# Reading a nanobody interface with ribosomal protein uL29, one mutant at a time

The target is large ribosomal subunit protein uL29 from the Parcubacteria group: MDFQDISKKSKEDLQTLLSEQREELRELRFKLAANQLKSVRKVRVARNTIARIQTRLKQMQSEETTTA

The starting binder is a nanobody (VHH): EVQLQASGGGFVQPGGSLRLSCAASGYADIFFYMGWFRQAPGKEREFVSAIKWRGGPDTYYADSVKGRFTISRDNSKNTVYLQMNSLRAEDTATYYCAPAFKSSGPWKPVSDKYWGQGTQVTVSS

Predicted starting complex, target first:
């Protein structure tokens, strides 16, 4: 999921996706710790997706407060 | 880099069956759900079914397909399947697979970029 996808989503949808990606990251980390994950790249991709969502949510919060 | 290839469509008579497949790239499966969506000519794309990619077999269906369609997955092949039984003319559409999420409203794709070409299902007498 890239920034174009993220920019089109509502705050509520982004919060839902954030929660889901955090749960997915936890599951990937459990598999990695149990030596059951074939590609550690999946952990990196999940982490990057979370970071992009968090960045957009922070921008939206800043936009709400900047005019004050 | 995320690639989703839907296949298995075809021409079938009413009451017939088809099985669709969706092969995903290695990190398309980092999203919590994989979903099937369809679009008939002149209509909006609609949700068909979704499955939780990991963990228990949480599955979801649109009311119009409940009892006729079954979604399943094979994580060793990064593949999701849609078994379509008791097909009707109204099921005629291009079927697409995409990573999905449960929005506050209807199920939505995570990205509109992952649709690919889709696979055509035509149900006609």
């Amino acid at each position: 999921m890239d920034f174009q996808d993220i920019s089109k989503k509502s705050k509520e949808d982004l919060q839902t996706l954030l929660s889901e990606q955090r749960e997915e990251l936890r599951e990937l980390r459990f598999k990695l710790a149990a030596n059951q994950l074939k590609s550690v790249r999946k952990v990196r991709v999940a982490r990057n997706t979370i970071a992009r969502i968090q960045t957009r949510l922070k921008q939206m919060q800043s936009e709400e407060t900047t005019t004050a | 880099e995320v690639q989703l290839q839907a296949s298995g469509g075809g021409f079938v008579q009413p009451g017939g069956s088809l099985r669709l497949s969706c092969a995903a790239s290695g990190y398309a499966d980092i999203f919590f759900y994989m979903g099937w969506f369809r679009q008939a000519p002149g209509k909006e794309r609609e949700f068909v079914s979704a499955i939780k990619w990991r963990g228990g077999p949480d599955t979801y269906y649109a009311d119009s397909v409940k009892g006729r369609f079954t979604i399943s997955r094979d994580n060793s092949k990064n593949t999701v399947y849609l078994q379509m039984n008791s097909l009707r003319a109204e099921d005629t559409a291009t079927y697409y697979c995409a990573p999905a999420f449960k929005s506050s409203g209807p199920w939505k794709p995570v990205s509109d970029k992952y649709w690919g070409q889709g696979t055509q299902v035509t149900v006609s007498s």

The site is mostly helical. It includes the target's N-terminus, an acidic stretch from Asp13 to Glu27, and basic Arg41 and Lys42 near hydrophobic Val45 and Ala46. Numbering runs sequentially along each chain, without an antibody scheme, and all mutations are in the binder. Every structure here, and every verdict on binding, is computed rather than measured.

Each mutant is made from and compared with the current lead, initially the starting nanobody.

## 1. I30L, Y33Q and S104L

In CDR1, Ile30 rests against target Lys42, Val45 and Ala46, and Tyr33 against Glu20. CDR3's Ser104 grazes target Glu12 and Asp13. What happens with leucines at 30 and 104 and glutamine at 33?

The modelled interface deteriorates sharply, and the mutant is dropped. No reliable pose emerges, though losing the broad tyrosine ring is one plausible cause.

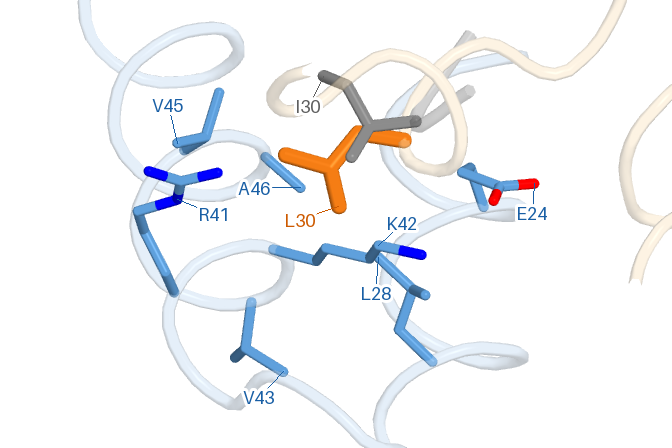
I30L is overlaid on the earlier pose near target Lys42, Val45 and Ala46, with the old side chain gray, the new one orange and target residues blue. Throughout, dashed lines are the polar contacts of just the one model drawn; the discussion ignores those that don't recur across predictions.

## 2. Y33K, S104R and K113R

Besides Tyr33 and Ser104, this mutant changes CDR3's Lys113, which pairs with target Asp2 and hydrogen-bonds to Gln4. Does more positive charge suit these acidic surroundings?

Predicted affinity decreases greatly, so the current lead stays. The mutant cannot be placed with confidence. Complementary charge may not make up for the packing of Tyr33 on target Glu20.

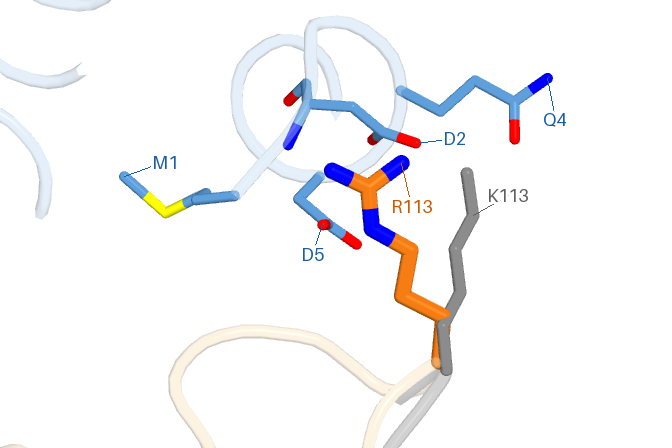
K113R is overlaid on the earlier pose beside target Asp2, Gln4 and Asp5.

## 3. Y27R and D29N

CDR1's Tyr27 lies against target Arg41 and Val45, while Asp29 forms a salt bridge with Lys42. How do arginine and asparagine fare here?

The calculation strongly disfavors them, and neither is kept. The binding mode is uncertain, but adding a positive charge and removing a negative one seems a poor match for a basic patch.

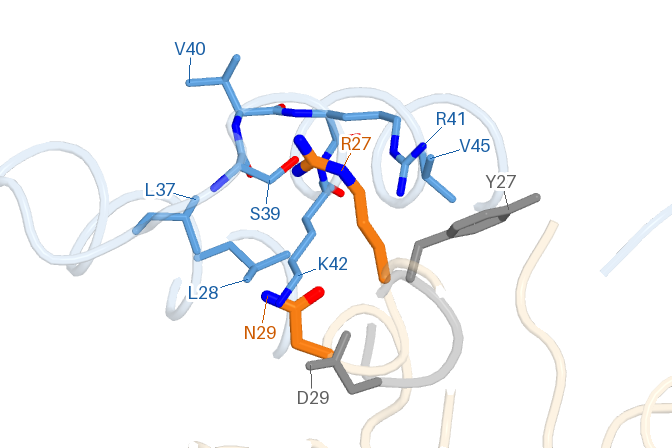
Y27R and D29N are overlaid on the earlier pose near target Arg41, Lys42 and Val45.

## 4. D29G, R54G and F101L

Asp29 pairs with target Lys42. CDR2's Arg54 pairs with Glu24 but sits near the target's like-charged Lys31 and Lys42. CDR3's Phe101 covers target Lys9, Asp13 and Leu17. What does trimming all three do?

It is expected to reduce affinity, and the current lead stands. No dependable pose results. The glycines cannot form salt bridges, which probably outweighs any relief from repulsion.

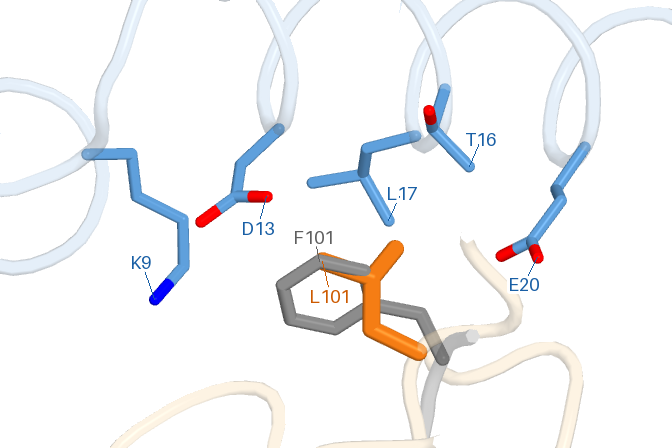
F101L is shown with target Lys9, Asp13 and Leu17.

## 5. G26N and I30F

Gly26 in CDR1 has no steady partner, whereas Ile30 touches target Lys42, Val45 and Ala46. What comes of enlarging both?

The change is predicted to be harmless but no advance, so it is not adopted. Neither new residue holds a steady contact. Elsewhere, binder Lys52 pairs with target Glu27, while Lys102 and Ser103 hydrogen-bond to target Glu20 and Asp13, perhaps offsetting the lost packing.

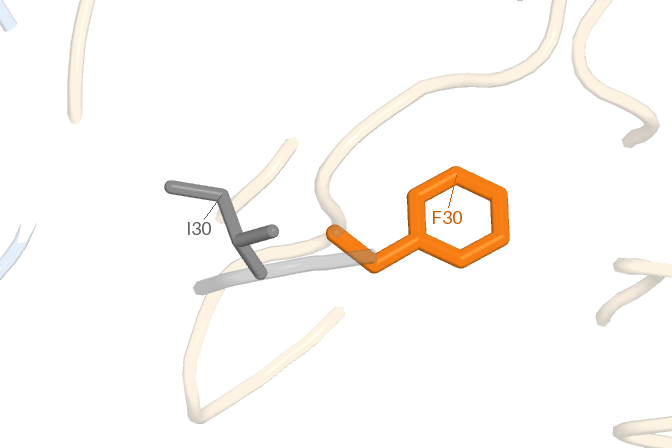
I30F is shown with the old binder overlaid on the new pose and no target residue near enough to draw.

## 6. D29K and S103R

Asp29 faces target Lys42, and CDR3's Ser103 just brushes Asp13. What if both turn positive?

Predicted affinity falls steeply, and the mutant is set aside. There is no trustworthy pose to inspect, but lysine at 29 would replace attraction to target Lys42 with repulsion.

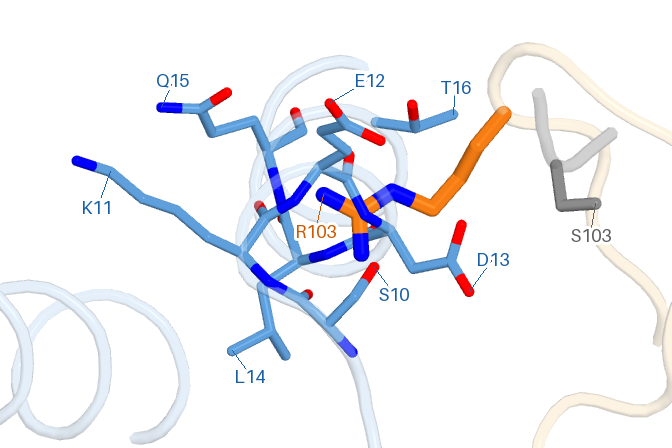
S103R is overlaid on the earlier pose near target Glu12, Asp13 and Thr16.

## 7. F101M, K102Y and V110M

In CDR3, Phe101 covers target Lys9, Asp13 and Leu17, and Lys102 skims Thr16 and Glu20. Val110 touches target Met1 and makes a backbone hydrogen bond with Lys9. Can methionines and a tyrosine serve instead?

The calculation disfavors the mutant, leaving the current lead in place. Its pose is unresolved. Flexible methionines may fit less snugly than a rigid ring and a compact valine.

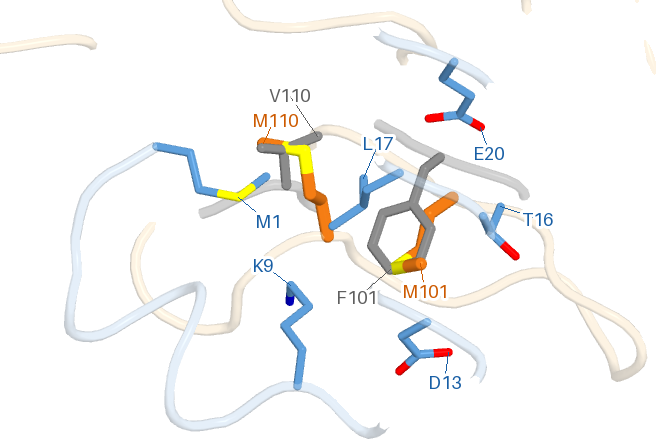
F101M and V110M are shown with target Met1, Lys9, Asp13 and Leu17.

## 8. S111A and Y114W

Late in CDR3, Ser111 hydrogen-bonds to target Asp5, and Tyr114 to the backbone of Met1. How much do their hydroxyls matter?

Predicted affinity is essentially unchanged, and the mutations are not carried forward. Ala111 now leans on target Asp5 and Trp114 on Met1. With small contact shifts elsewhere, packing apparently stands in for the hydrogen bonds.

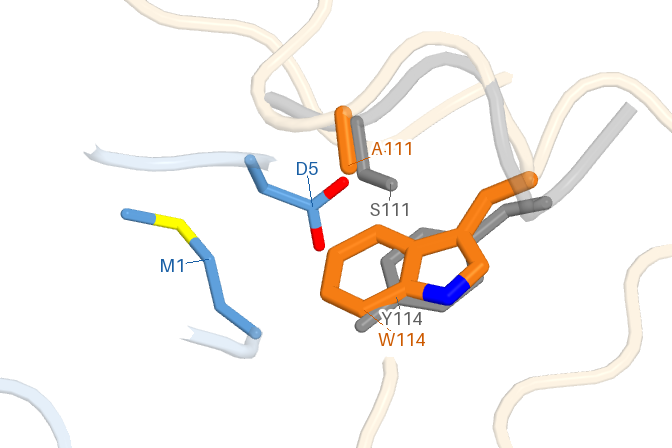
S111A and Y114W are shown beside target Met1 and Asp5.

## 9. F32K, G56S and F101Y

CDR1's Phe32 lies on target Glu20 and Glu23, CDR2's Gly56 has no steady contact, and Phe101 covers target Lys9, Asp13 and Leu17. What do more polar residues bring?

The modelled interface improves, and this mutant becomes the current lead. Lys32 stretches along target Glu20, Glu23 and Glu24, forming a salt bridge with Glu23. Tyr101 retains the ring's packing and adds a hydrogen bond to target Asp13, while Ser56 stays unengaged. Adding polar bonds while keeping packing is the likely benefit, though no mutation is tested alone.

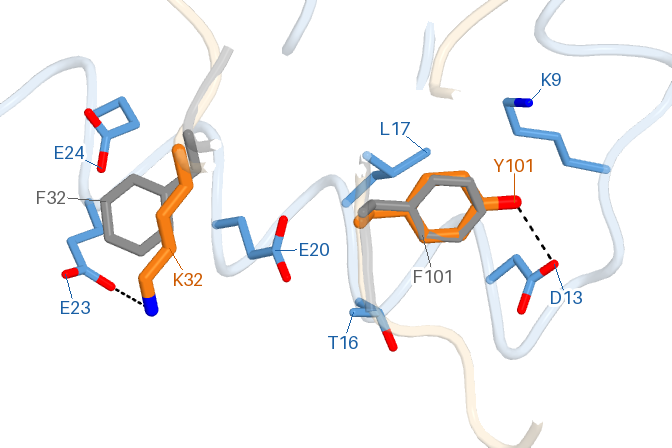
F101Y and F32K are shown with target Asp13, Leu17, Glu20, Glu23 and Glu24.

## 10. K32R, S56D and Y101F

Lys32 pairs with target Glu23, Ser56 is free, and Tyr101 bonds to target Asp13. What follows from swapping lysine for arginine, adding an acid and removing the tyrosine hydroxyl?

The mutant is predicted to be very harmful and is discarded. It adopts a different pose: Arg32 pairs with target Glu24 and Glu27, Asp56 with Lys42, and Phe101 moves to Glu23. The new salt bridges seem not to repay the ring's departure from target Leu17 and its neighbors.

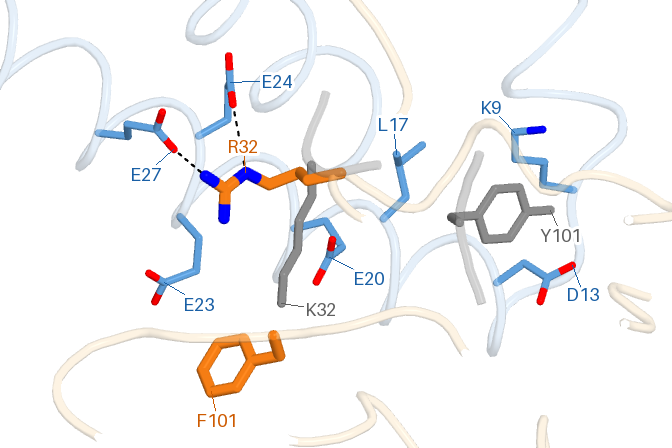
K32R and Y101F are shown with target Asp13, Leu17, Glu23, Glu24 and Glu27.

## 11. S103T and P109V

In CDR3, Ser103 only grazes target Asp13, and Pro109 only grazes Lys9. Can such marginal positions make a difference?

The pair is expected to enhance affinity, and both mutations join the current lead. Thr103 remains peripheral, but Val109 gains a backbone hydrogen bond with target Lys9. Binder Arg54 and Lys108 also settle against target Leu28 and Asp13, respectively. Replacing proline frees a backbone NH and relaxes the loop's geometry, which may explain the gain.

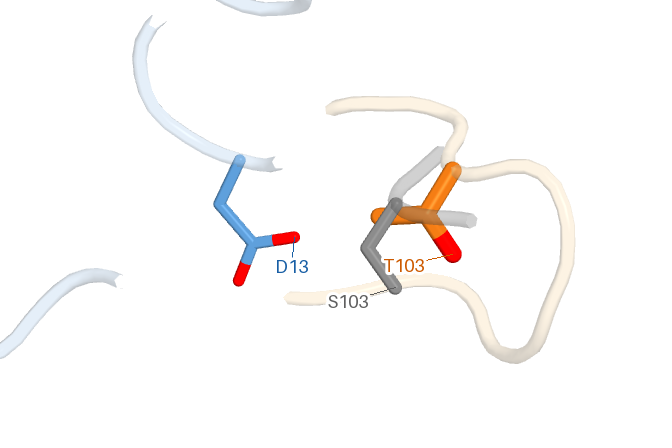
S103T is shown beside target Asp13.

## 12. Y101L and V110I

Tyr101 packs on target Lys9, Asp13 and Leu17 and bonds to Asp13, while Val110 meets Met1 and Lys9. How do leucine and isoleucine compare?

Predicted affinity decreases markedly, so neither is retained. Ile110 keeps valine's contacts and reaches target Leu17, but Leu101 loses the hydrogen bond and the Lys9 contact. Binder Lys32 and Arg54 also lose some packing. The missing tyrosine is the likelier cause.

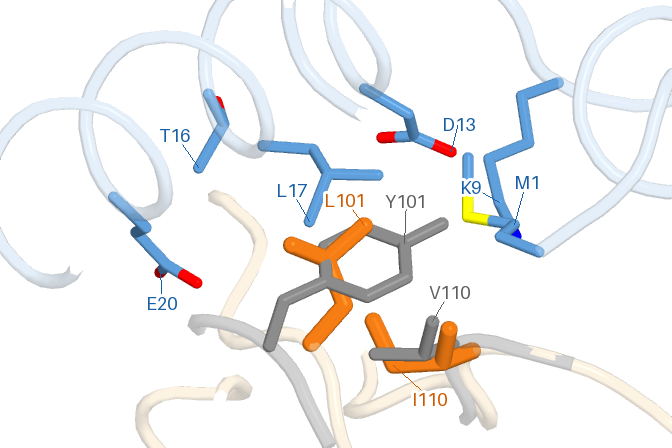
Y101L and V110I are shown with target Met1, Lys9, Asp13 and Leu17.

## 13. F31Y, K102S and S104Y

CDR1's Phe31 rests on target Gln21, Lys102 makes a backbone hydrogen bond with Glu20, and Ser104 brushes Glu12. What is the effect of two tyrosines and a serine?

The modelled interface deteriorates badly, and the current lead is unchanged. Without a credible pose, the contacts cannot show which mutation is responsible.

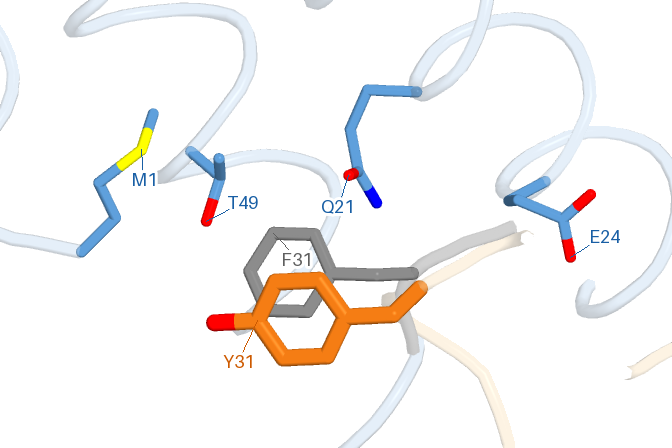
F31Y is overlaid on the earlier pose near target Met1 and Gln21.

## 14. I30N and F31L

Ile30 now touches target Leu28, Lys42, Val45 and Ala46 and makes a backbone hydrogen bond with Gln21, on which Phe31 rests. Will asparagine and leucine fit?

They are strongly disfavored by the calculation and go no further. No firm pose is found. A polar amide in hydrophobic surroundings, together with a lost ring, could be to blame.

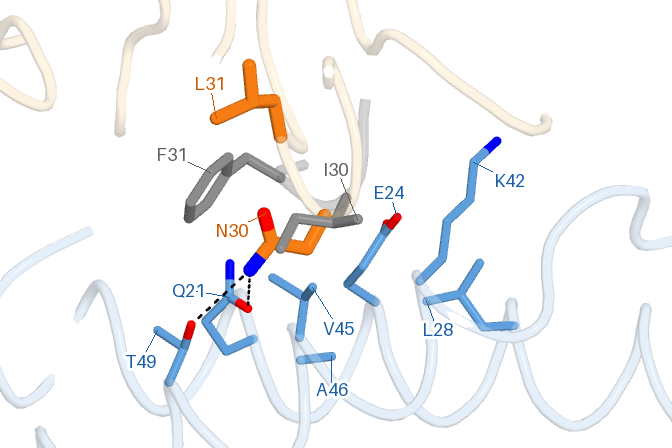
I30N and F31L are shown with target Gln21, Leu28, Val45 and Ala46.

## 15. F31Y and S104P

Phe31 still lies on target Gln21, and Ser104 is barely in reach of Glu12. How does tyrosine at 31 fare when paired with proline at 104?

Predicted affinity increases, making this the current lead. Tyr31 keeps the Gln21 contact and hydrogen-bonds to the backbone of target Met1. Pro104 has no steady contact but might stiffen CDR3. In hindsight, mutant 13 probably suffered from K102S or S104Y.

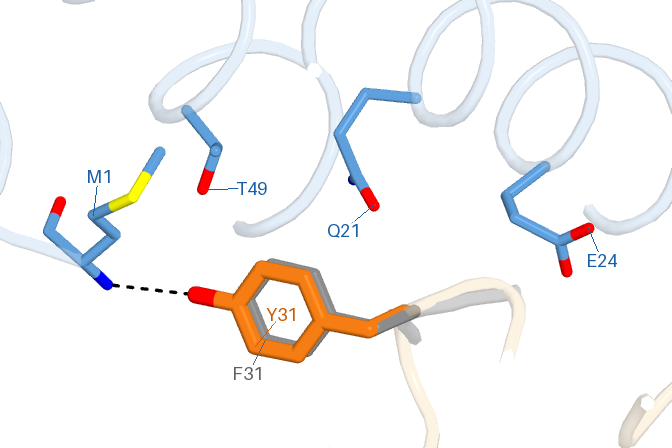
F31Y is shown with target Met1 and Gln21.

## 16. D29I and K52R

Asp29 pairs with target Lys42, while CDR2's Lys52 hardly reaches Glu23. What happens when one turns hydrophobic and the other becomes arginine?

The mutant is expected to reduce affinity substantially and is not kept. Arg52 gains a salt bridge with target Glu23, but Ile29 merely packs on Lys42, and binder Val109 loses its bond to target Lys9. The new charge pair apparently cannot cover those losses.

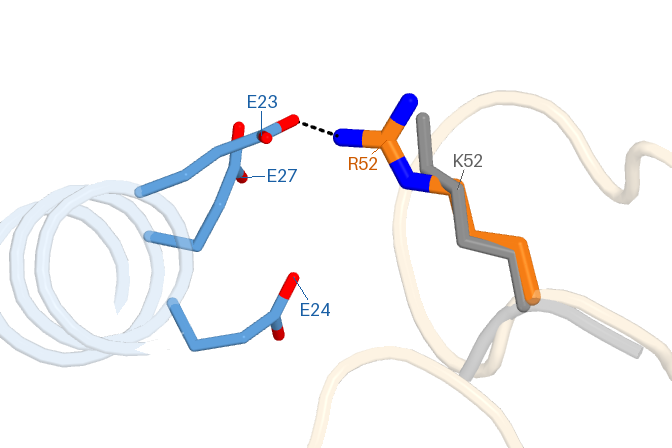
K52R is shown with target Glu23, Glu24 and Glu27.

## 17. D29Y and V110G

Asp29 holds its salt bridge with target Lys42, and Val110 contacts Met1 and Lys9. Can a ring replace the acid while glycine replaces the valine?

The calculation weighs heavily against this, so the current lead remains. The pose is uncertain. Tyrosine cannot supply the negative charge, and glycine would give up the packing on target Met1.

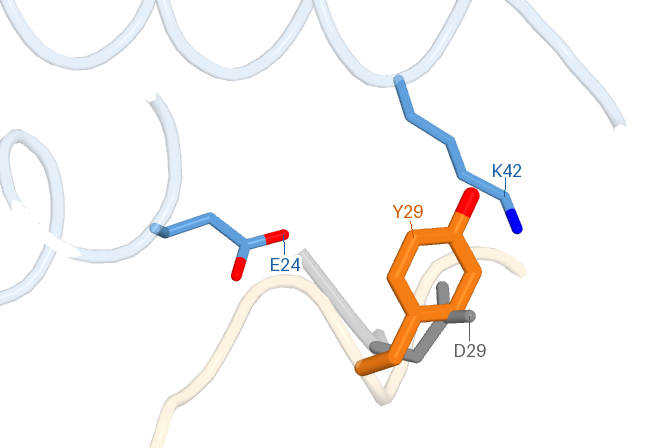
D29Y is shown with target Glu24 and Lys42.

## 18. Y27Q and Y33N

Tyr27 now hydrogen-bonds to target Arg41 and lies across Arg41, Lys42 and Val45, while Tyr33 rests on Glu20. Are amides adequate substitutes?

They are predicted to be severely harmful and are rejected. No convincing pose forms. Amides can hydrogen-bond, but they probably lack the flat surface these positions use.

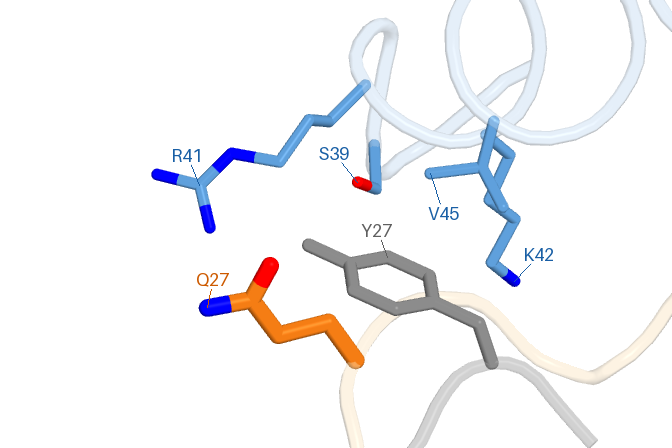
Y27Q is overlaid on the earlier pose near target Arg41, Lys42 and Val45.

## 19. I30H, Y31F and Y33F

Ile30 touches target Lys42 and Val45, Tyr31 meets Met1 and Gln21, and Tyr33 lies on Glu20. What if histidine enters and both tyrosines lose their hydroxyls?

Predicted affinity drops sharply, and the current lead holds. The mutant has no reliable pose. Phe31 could not keep the hydrogen bond to target Met1, though either other mutation may contribute.

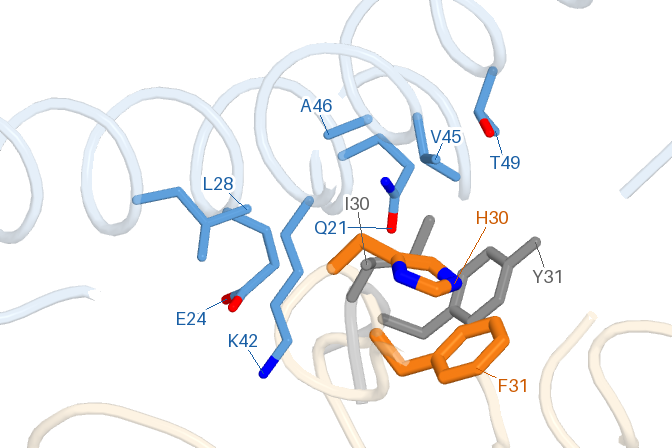
I30H and Y31F are overlaid on the earlier pose near target Gln21, Lys42 and Val45.

## What the target wants from a binder

The best design is mutant 15, carrying F31Y, F32K, G56S, F101Y, S103T, S104P and P109V: EVQLQASGGGFVQPGGSLRLSCAASGYADIYKYMGWFRQAPGKEREFVSAIKWRGSPDTYYADSVKGRFTISRDNSKNTVYLQMNSLRAEDTATYYCAPAYKTPGPWKVVSDKYWGQGTQVTVSS

The calculation favors it far above the start, although its predicted interface is only moderately confident.

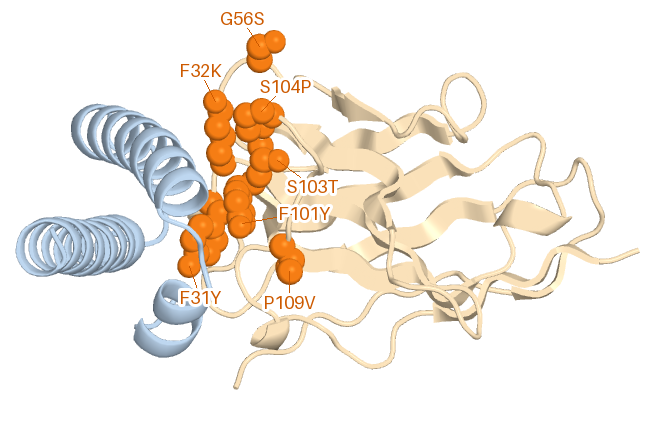
The final complex shows the target in pale blue, the binder in pale orange and the side chains changed from the start as orange spheres.

Because mutations always came in groups, each position's preference is an inference. The predictions favor charges matched locally: binder Asp29 for target Lys42, and binder Lys32, Arg54 and Lys108 for target Glu23, Glu24 and Asp13, respectively.

They also favor tyrosines that both pack and hydrogen-bond: binder Tyr27 at target Arg41, Tyr31 at Gln21 and Met1, and Tyr101 at Leu17 and Asp13. Binder Tyr33 is best left on target Glu20, and hydrophobic Ile30 near Val45, although one mutant tolerates losing that packing. In CDR3, valines at 109 and 110 suit backbone bonding with target Lys9, while 111 and 114 appear more forgiving.

The predictions argue against removing the acid at 29, replacing Tyr27 or Tyr33, or putting an aliphatic side chain at 101. They also discourage adding salt bridges at the expense of existing contacts or the pose that supports them.